Side-chain swaps in a minibinder against an Enterococcus EIIA domain

A lone histidine lies on a strand of the site, beside a helix bearing both aliphatic and charged side chains. The site belongs to a PTS EIIA type-2 domain-containing protein from Enterococcus, and the binder is a three-helix design of 66 residues. All structures and binding effects here are computed rather than measured, and may be mistaken.

Target sequence: MNDKLIQIFFDSSLTSKAEVFQLIAEQANPAKKEELYNLLQNRETVGSTLIAENIVLPHLESEAVLKSQVLFLKFRQEIDWGEQTGPVKLAIAIILKKQEEQAVKVAISQLTRTLADEEYLAELLLAEEPEAFNQLIRRKHE

Starting binder: QNLPAFFQWLMEILADLDGFTDDGLDEVEDMAREIAANPKNAEENRQMALKILDKIATVRERRRAQ

Backbone model:
Amino acid sequence: MNDKLIQIFFDSSLTSKAEVFQLIAEQANPAKKEELYNLLQNRETVGSTLIAENIVLPHLESEAVLKSQVLFLKFRQEIDWGEQTGPVKLAIAIILKKQEEQAVKVAISQLTRTLADEEYLAELLLAEEPEAFNQLIRRKHE
Amino acid sequence: QNLPAFFQWLMEILADLDGFTDDGLDEVEDMAREIAANPKNAEENRQMALKILDKIATVRERRRAQ
Repeated sequence: MNDKLIQIFFDSSLTSKAEVFQLIAEQANPAKKEELYNLLQNRETVGSTLIAENIVLPHLESEAVLKSQVLFLKFRQEIDWGEQTGPVKLAIAIILKKQEEQAVKVAISQLTRTLADEEYLAELLLAEEPEAFNQLIRRKHE
Repeated sequence: QNLPAFFQWLMEILADLDGFTDDGLDEVEDMAREIAANPKNAEENRQMALKILDKIATVRERRRAQ
């Protein structure tokens, strides 16, 4: 599969949801960071992006996105995501270009196999070494 | 009440299945069948996969009629 689609950040020192959203927005397009940050915030008002205990799926779709990406962000310390979601250890962020090519959409949809797998998600949370974390993601999605 | 965030997002990106190539439909179908067939997957996720399969079947039926 397309390794350029997946970006991995192990042992991130980010400490707040706002900092995480700033990183995601900057990754999507530094020149449009504020606009993209606001999209992430607006999505939070609709409801939680929790997909499993301690794991969230923040996502955005915009014409401002330069390149579609999936970020795996493992945090050094739990991040308070608010009362509805609780503490977060891992964010899997989906950054999608508007009118993206089908092949890219299909590739991102394949994440469903792994994100539906509770044992796999537990392995990601328990990984203590960057190489192990990377291999869990790359081998699963290669 | 509240759907899992991934399920909601997935349905949004697959809303345009009519535009997928046959190969693209095959890849999504294989994924959905795998999820639906595994009893260890949460029931909600398995039902989501069945909905995806229904959408693909509808697209293919329309293509046969053209």

Initially, the binder's first helix sets W9 against that histidine, target H59, and F6 against target L57, T112 and L115. The following loop and second helix run along the target helix from Q102 to R113. Each round swaps binder residues in the parent, the best design so far.

Round 1 tries E27R, and the takeaway is that predicted binding deteriorates sharply. Binder E27 rests on target V106, with its backbone hydrogen-bonded to Q110, but the variant cannot be placed reliably. Charge reversal may be unwelcome beside a target helix carrying K105 and R113.

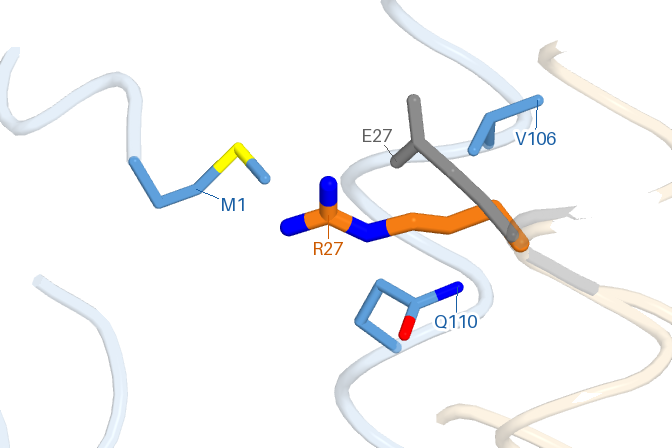
E27R laid onto the parent's pose near target V106 and Q110, with the old side chain gray, the new one orange and target residues blue. Dashes in these pictures mark polar contacts in a single prediction; only those that persist from model to model count as bonds in the text.

The binder with T21F+N41L, in round 2, is a much weaker predicted hit than the parent. Binder T21 hydrogen-bonds to target Q102, whereas N41 only grazes A116. Phenylalanine lacks threonine's hydroxyl, which may explain the unsettled pose, though neither swap is tested alone.

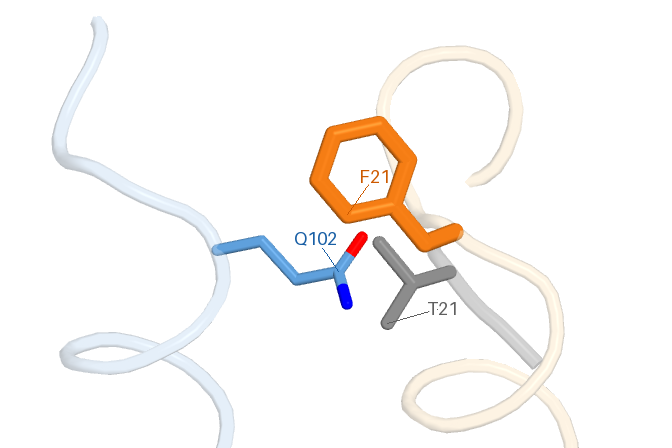
T21F beside target Q102.

Relative to the parent, A5G+E27R in round 3 seems to strongly disfavor the modelled complex. Glycine removes the methyl group that binder A5 lays on target T49, and no dependable pose emerges. Since E27R does as poorly alone, little is learned about position 5.

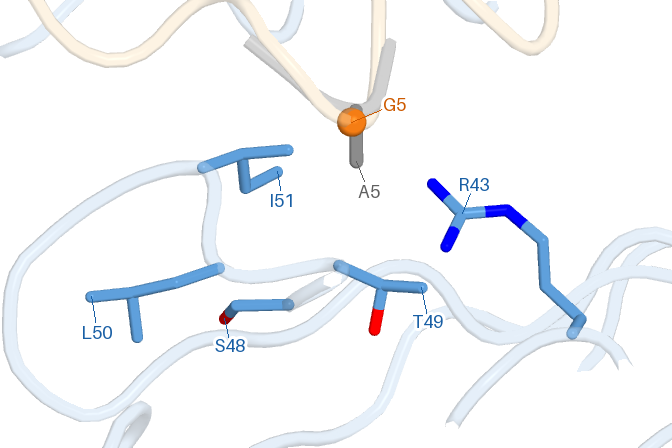
A5G near target S48, T49, L50 and I51.

For N45L in round 4, predicted binding improves, and the variant becomes the parent. Binder N45, on the third helix, skims target A116, and leucine makes no lasting target contact here. Elsewhere, binder L3 gains target L115 and A116 and W9 gains L60, while F6 and L10 leave T112 and A5 leaves T49. The benefit may be indirect, perhaps through better packing of the binder's helices.

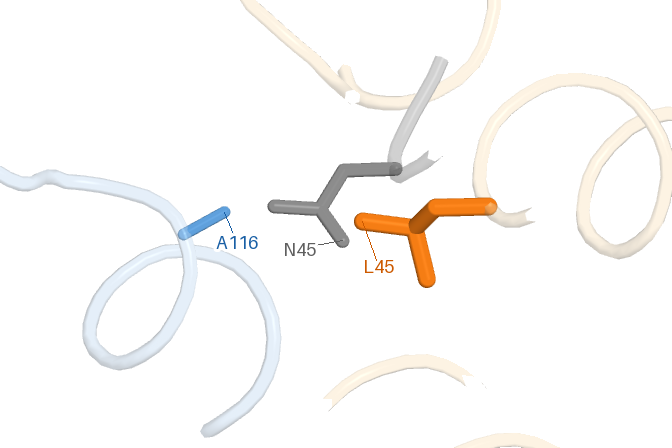
N45L near target A116.

Round 5 gives the binder with F7W, a weaker predicted hit than the parent. Both rings, on the first helix, touch target T112. However, binder L14 loses target K105, E34 loses R113, and W9 trades L60 for I108. The larger indole may nudge the helices out of position.

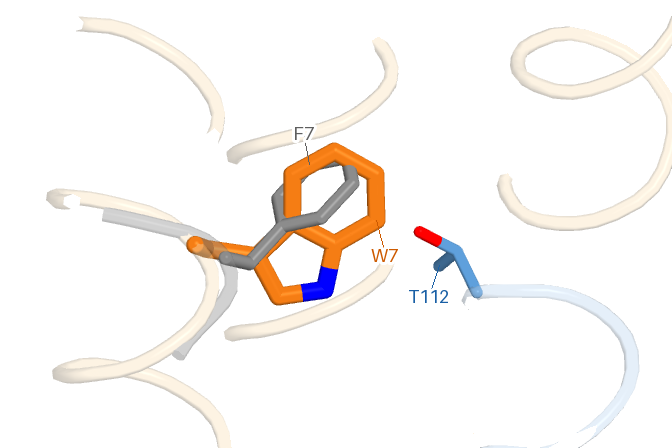
F7W beside target T112.

In round 6, N2L+F20I is predicted to strongly disfavor complex formation, leaving the pose unresolved. Binder N2 hydrogen-bonds to the backbone of target L50, which a leucine side chain cannot do. Binder F20 covers target Q102 and V106, which isoleucine may reach less well. Either loss could be responsible.

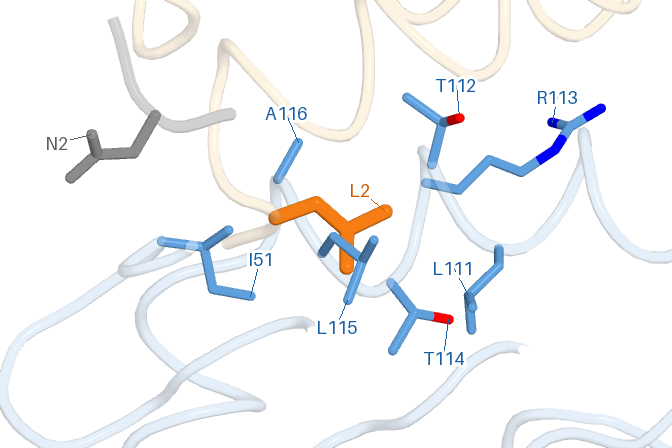
N2L laid onto the parent's pose, with target I51, L115 and A116.

With D30W+M31E in round 7, predicted binding falls steeply and no firm placement remains. Binder D30 only brushes target R113, but M31 spans S109, Q110, T112 and R113. A carboxylate probably substitutes poorly for that flexible, nonpolar chain, although the added tryptophan may also interfere.

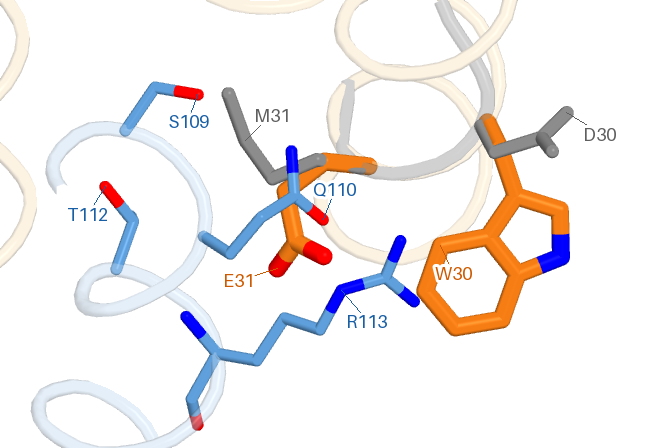
D30W+M31E laid onto the parent's pose, near target S109, Q110, T112 and R113.

The binder with D16W+E27Q, in round 8, is a far weaker predicted hit, with an uncertain pose. Binder D16, in the loop, has no persistent target contact, and glutamine nearly preserves the shape of E27 against target V106. Both swaps remove negative charge, consistent with round 1, but tryptophan's bulk is another possible cause.

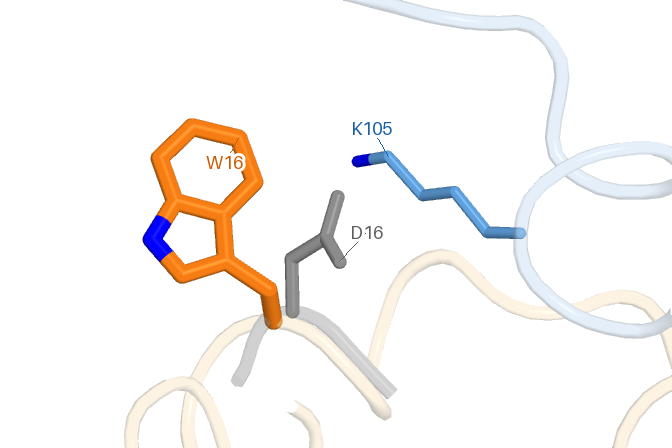
D16W laid onto the parent's pose near target K105.

Relative to the parent, F6P in round 9 appears to heavily disfavor the computed complex. Binder F6 fills a hydrophobic patch of target L57, I94 and L115, and the variant finds no convincing pose. Proline removes the aromatic ring and a backbone hydrogen-bond donor, so both packing and helix probably suffer.

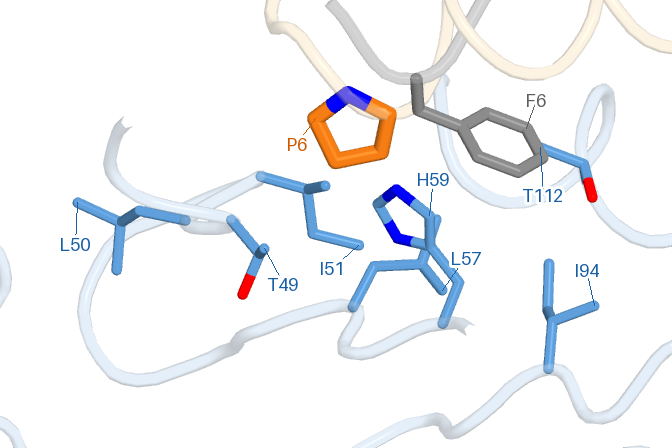
F6P near target L57, H59, I94 and T112.

The takeaway for W9S+M31N in round 10 is a large drop in predicted binding. Binder W9 lies against target H59, L60, I94 and L96, while M31 covers the target helix around T112. Small polar replacements would leave both surfaces poorly covered, plausibly explaining the indeterminate pose, but their effects cannot be separated.

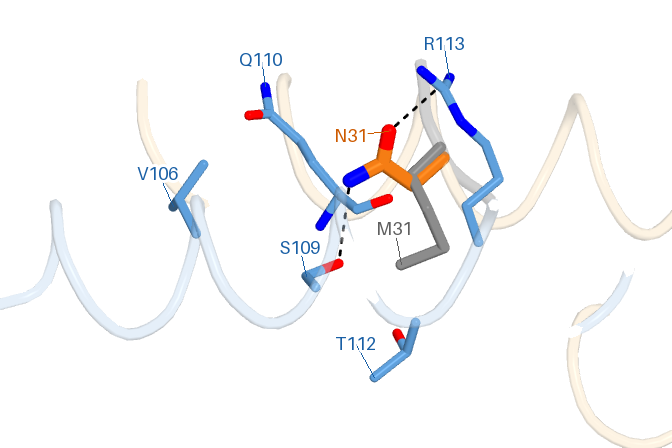
M31N near target S109, Q110, T112 and R113.

Round 11 gives the binder with I13L+G19Q, a stronger predicted hit that becomes the parent. Binder I13 touches target E61, L96 and K105; leucine gives up E61 and reaches I108 and S109. Binder Q19 keeps glycine's backbone hydrogen bond to target Q102. Binder N2 also pairs backbones with target I51, while L3 loses contacts. Leucine's branching may fit better between strand and helix, though the swaps share the credit.

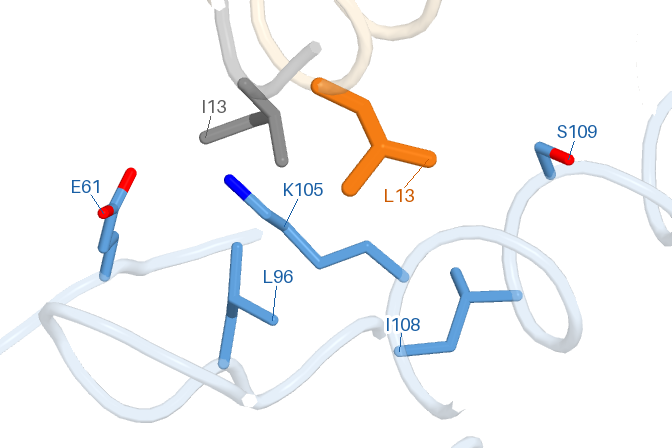
I13L among target E61, L96, K105, I108 and S109.

Against this parent, L13Y in round 12 is predicted to disfavor complex formation. Tyrosine keeps target L96 and K105, touches E61 and hydrogen-bonds to the backbone of K97, but abandons I108 and S109. Binder N2 also shifts from target I51 toward S48 and T49. Isoleucine likewise misses I108 and S109, suggesting that reaching them matters more than an extra hydrogen bond.

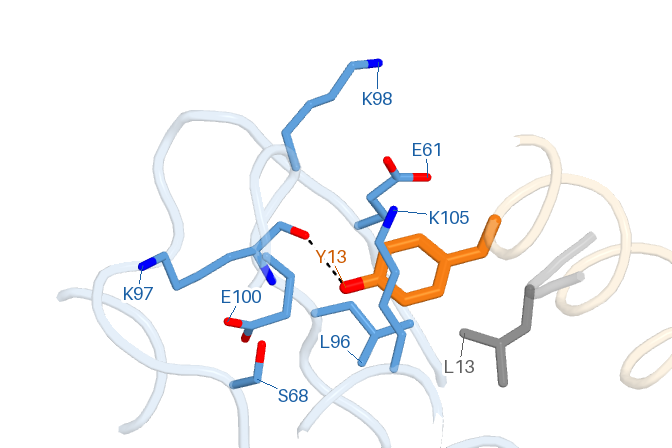
L13Y near target E61, L96, K97 and K105.

For N2L+F6V in round 13, predicted binding deteriorates greatly, and the binder has no clear position. Binder N2 loses the amide available to bond with the backbone of target L50. Valine is probably too short to replace binder F6 against target T112 and L115, and either change could suffice.

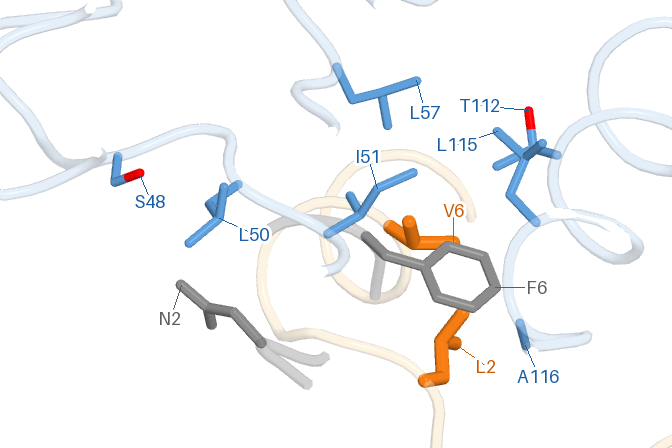
N2L+F6V near target L50, I51, T112 and L115.

The binder with N2H+L10R, in round 14, is a much weaker predicted hit, lacking a trustworthy pose. Histidine may not reproduce the hydrogen bond from binder N2 to target L50. Arginine puts a long, charged chain where binder L10 fits against target S109 and T112. The blame cannot be apportioned.

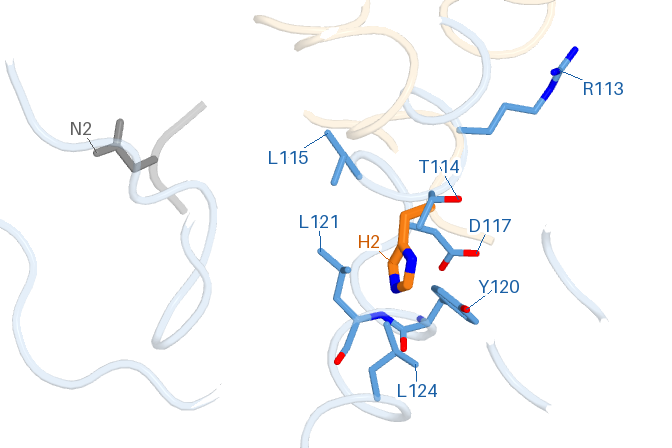
N2H laid onto the parent's pose, with target R113, T114, L115 and D117.

In round 15, F20N+L45E seems to strongly disfavor the modelled complex, whose pose becomes doubtful. In the parent, binder F20 covers target Q102, K105 and V106, and L45 now touches A116. Both swaps make a nonpolar contact polar, and both tested replacements of F20 remove its ring, though neither is isolated.

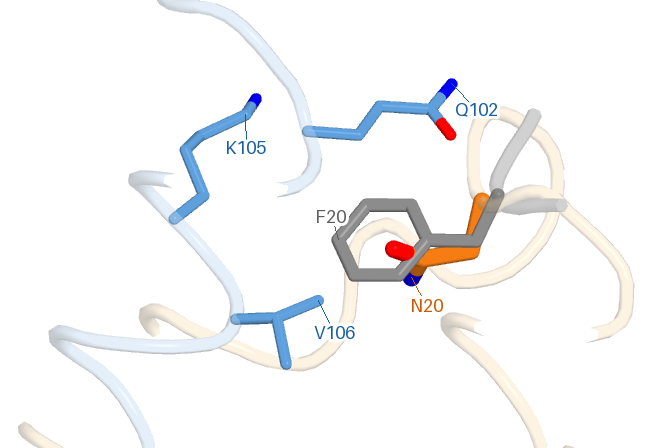
F20N laid onto the parent's pose near target Q102, K105 and V106.

With P4G+G24Q in round 16, predicted binding improves, and both swaps are carried forward. Binder position 4 makes no sustained target contact before or after. On the second helix, G24 scarcely reaches target V106, whereas glutamine lies against both Q102 and V106. Binder D16 gains a hydrogen bond to target Q102 as the Q19 and T21 backbones lose theirs. Filling the gap plausibly helps, but removing proline may contribute.

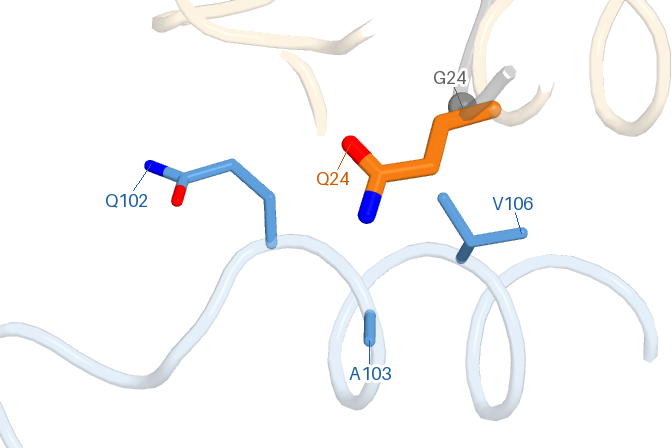
G24Q near target Q102, A103 and V106.

Round 17 gives the binder with Q19R+I35K, a far weaker predicted hit with no reliable placement. Binder Q19 only skirts target Q102, while I35 rests on T112. Lysine replaces that nonpolar contact with a positive charge near target R113, a plausible penalty, although the new arginine could also matter.

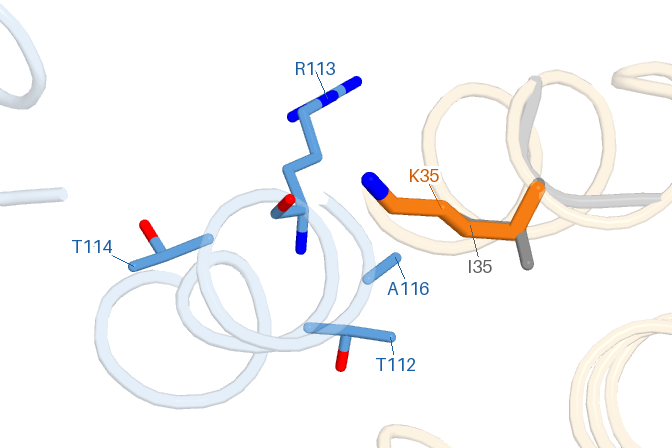
I35K laid onto the parent's pose near target T112, R113 and A116.

The best design is that of round 16, carrying P4G+I13L+G19Q+G24Q+N45L. It is predicted to bind far better than the starting design, with a confidently modelled interface.

Final binder: QNLGAFFQWLMELLADLDQFTDDQLDEVEDMAREIAANPKNAEELRQMALKILDKIATVRERRRAQ

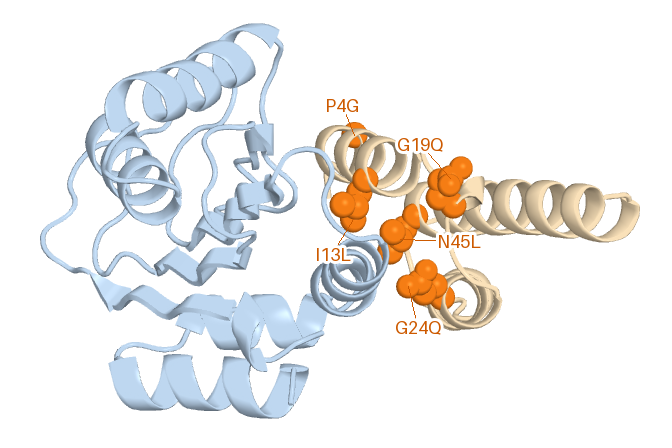
The final complex, with the target pale blue, the binder pale orange and side chains differing from the start as orange spheres.

The predictions favor a nonpolar center on the binder's first helix: aromatic F6 against target L57, T112 and L115, W9 against H59, I94 and I108, and leucine at 13 between L96 and I108. Along the target helix, the favored design keeps a ring at binder position 20 and glutamine at 24 over Q102 and V106, with nonpolar L10, M31 and I35 covering the stretch from S109 to R113. At the edges, binder D16 and E34 form salt bridges with target K105 and R113, E27 rests on V106, N2 meets the backbone of I51, and L45 touches A116.

Single swaps argue against proline at binder position 6, tryptophan at 7, tyrosine at 13 and arginine at 27. More tentatively, since the evidence comes from paired swaps, the predictions favor keeping N2 and T21, preserving the size and nonpolar character of the central side chains, and avoiding new positive charge beside the target helix.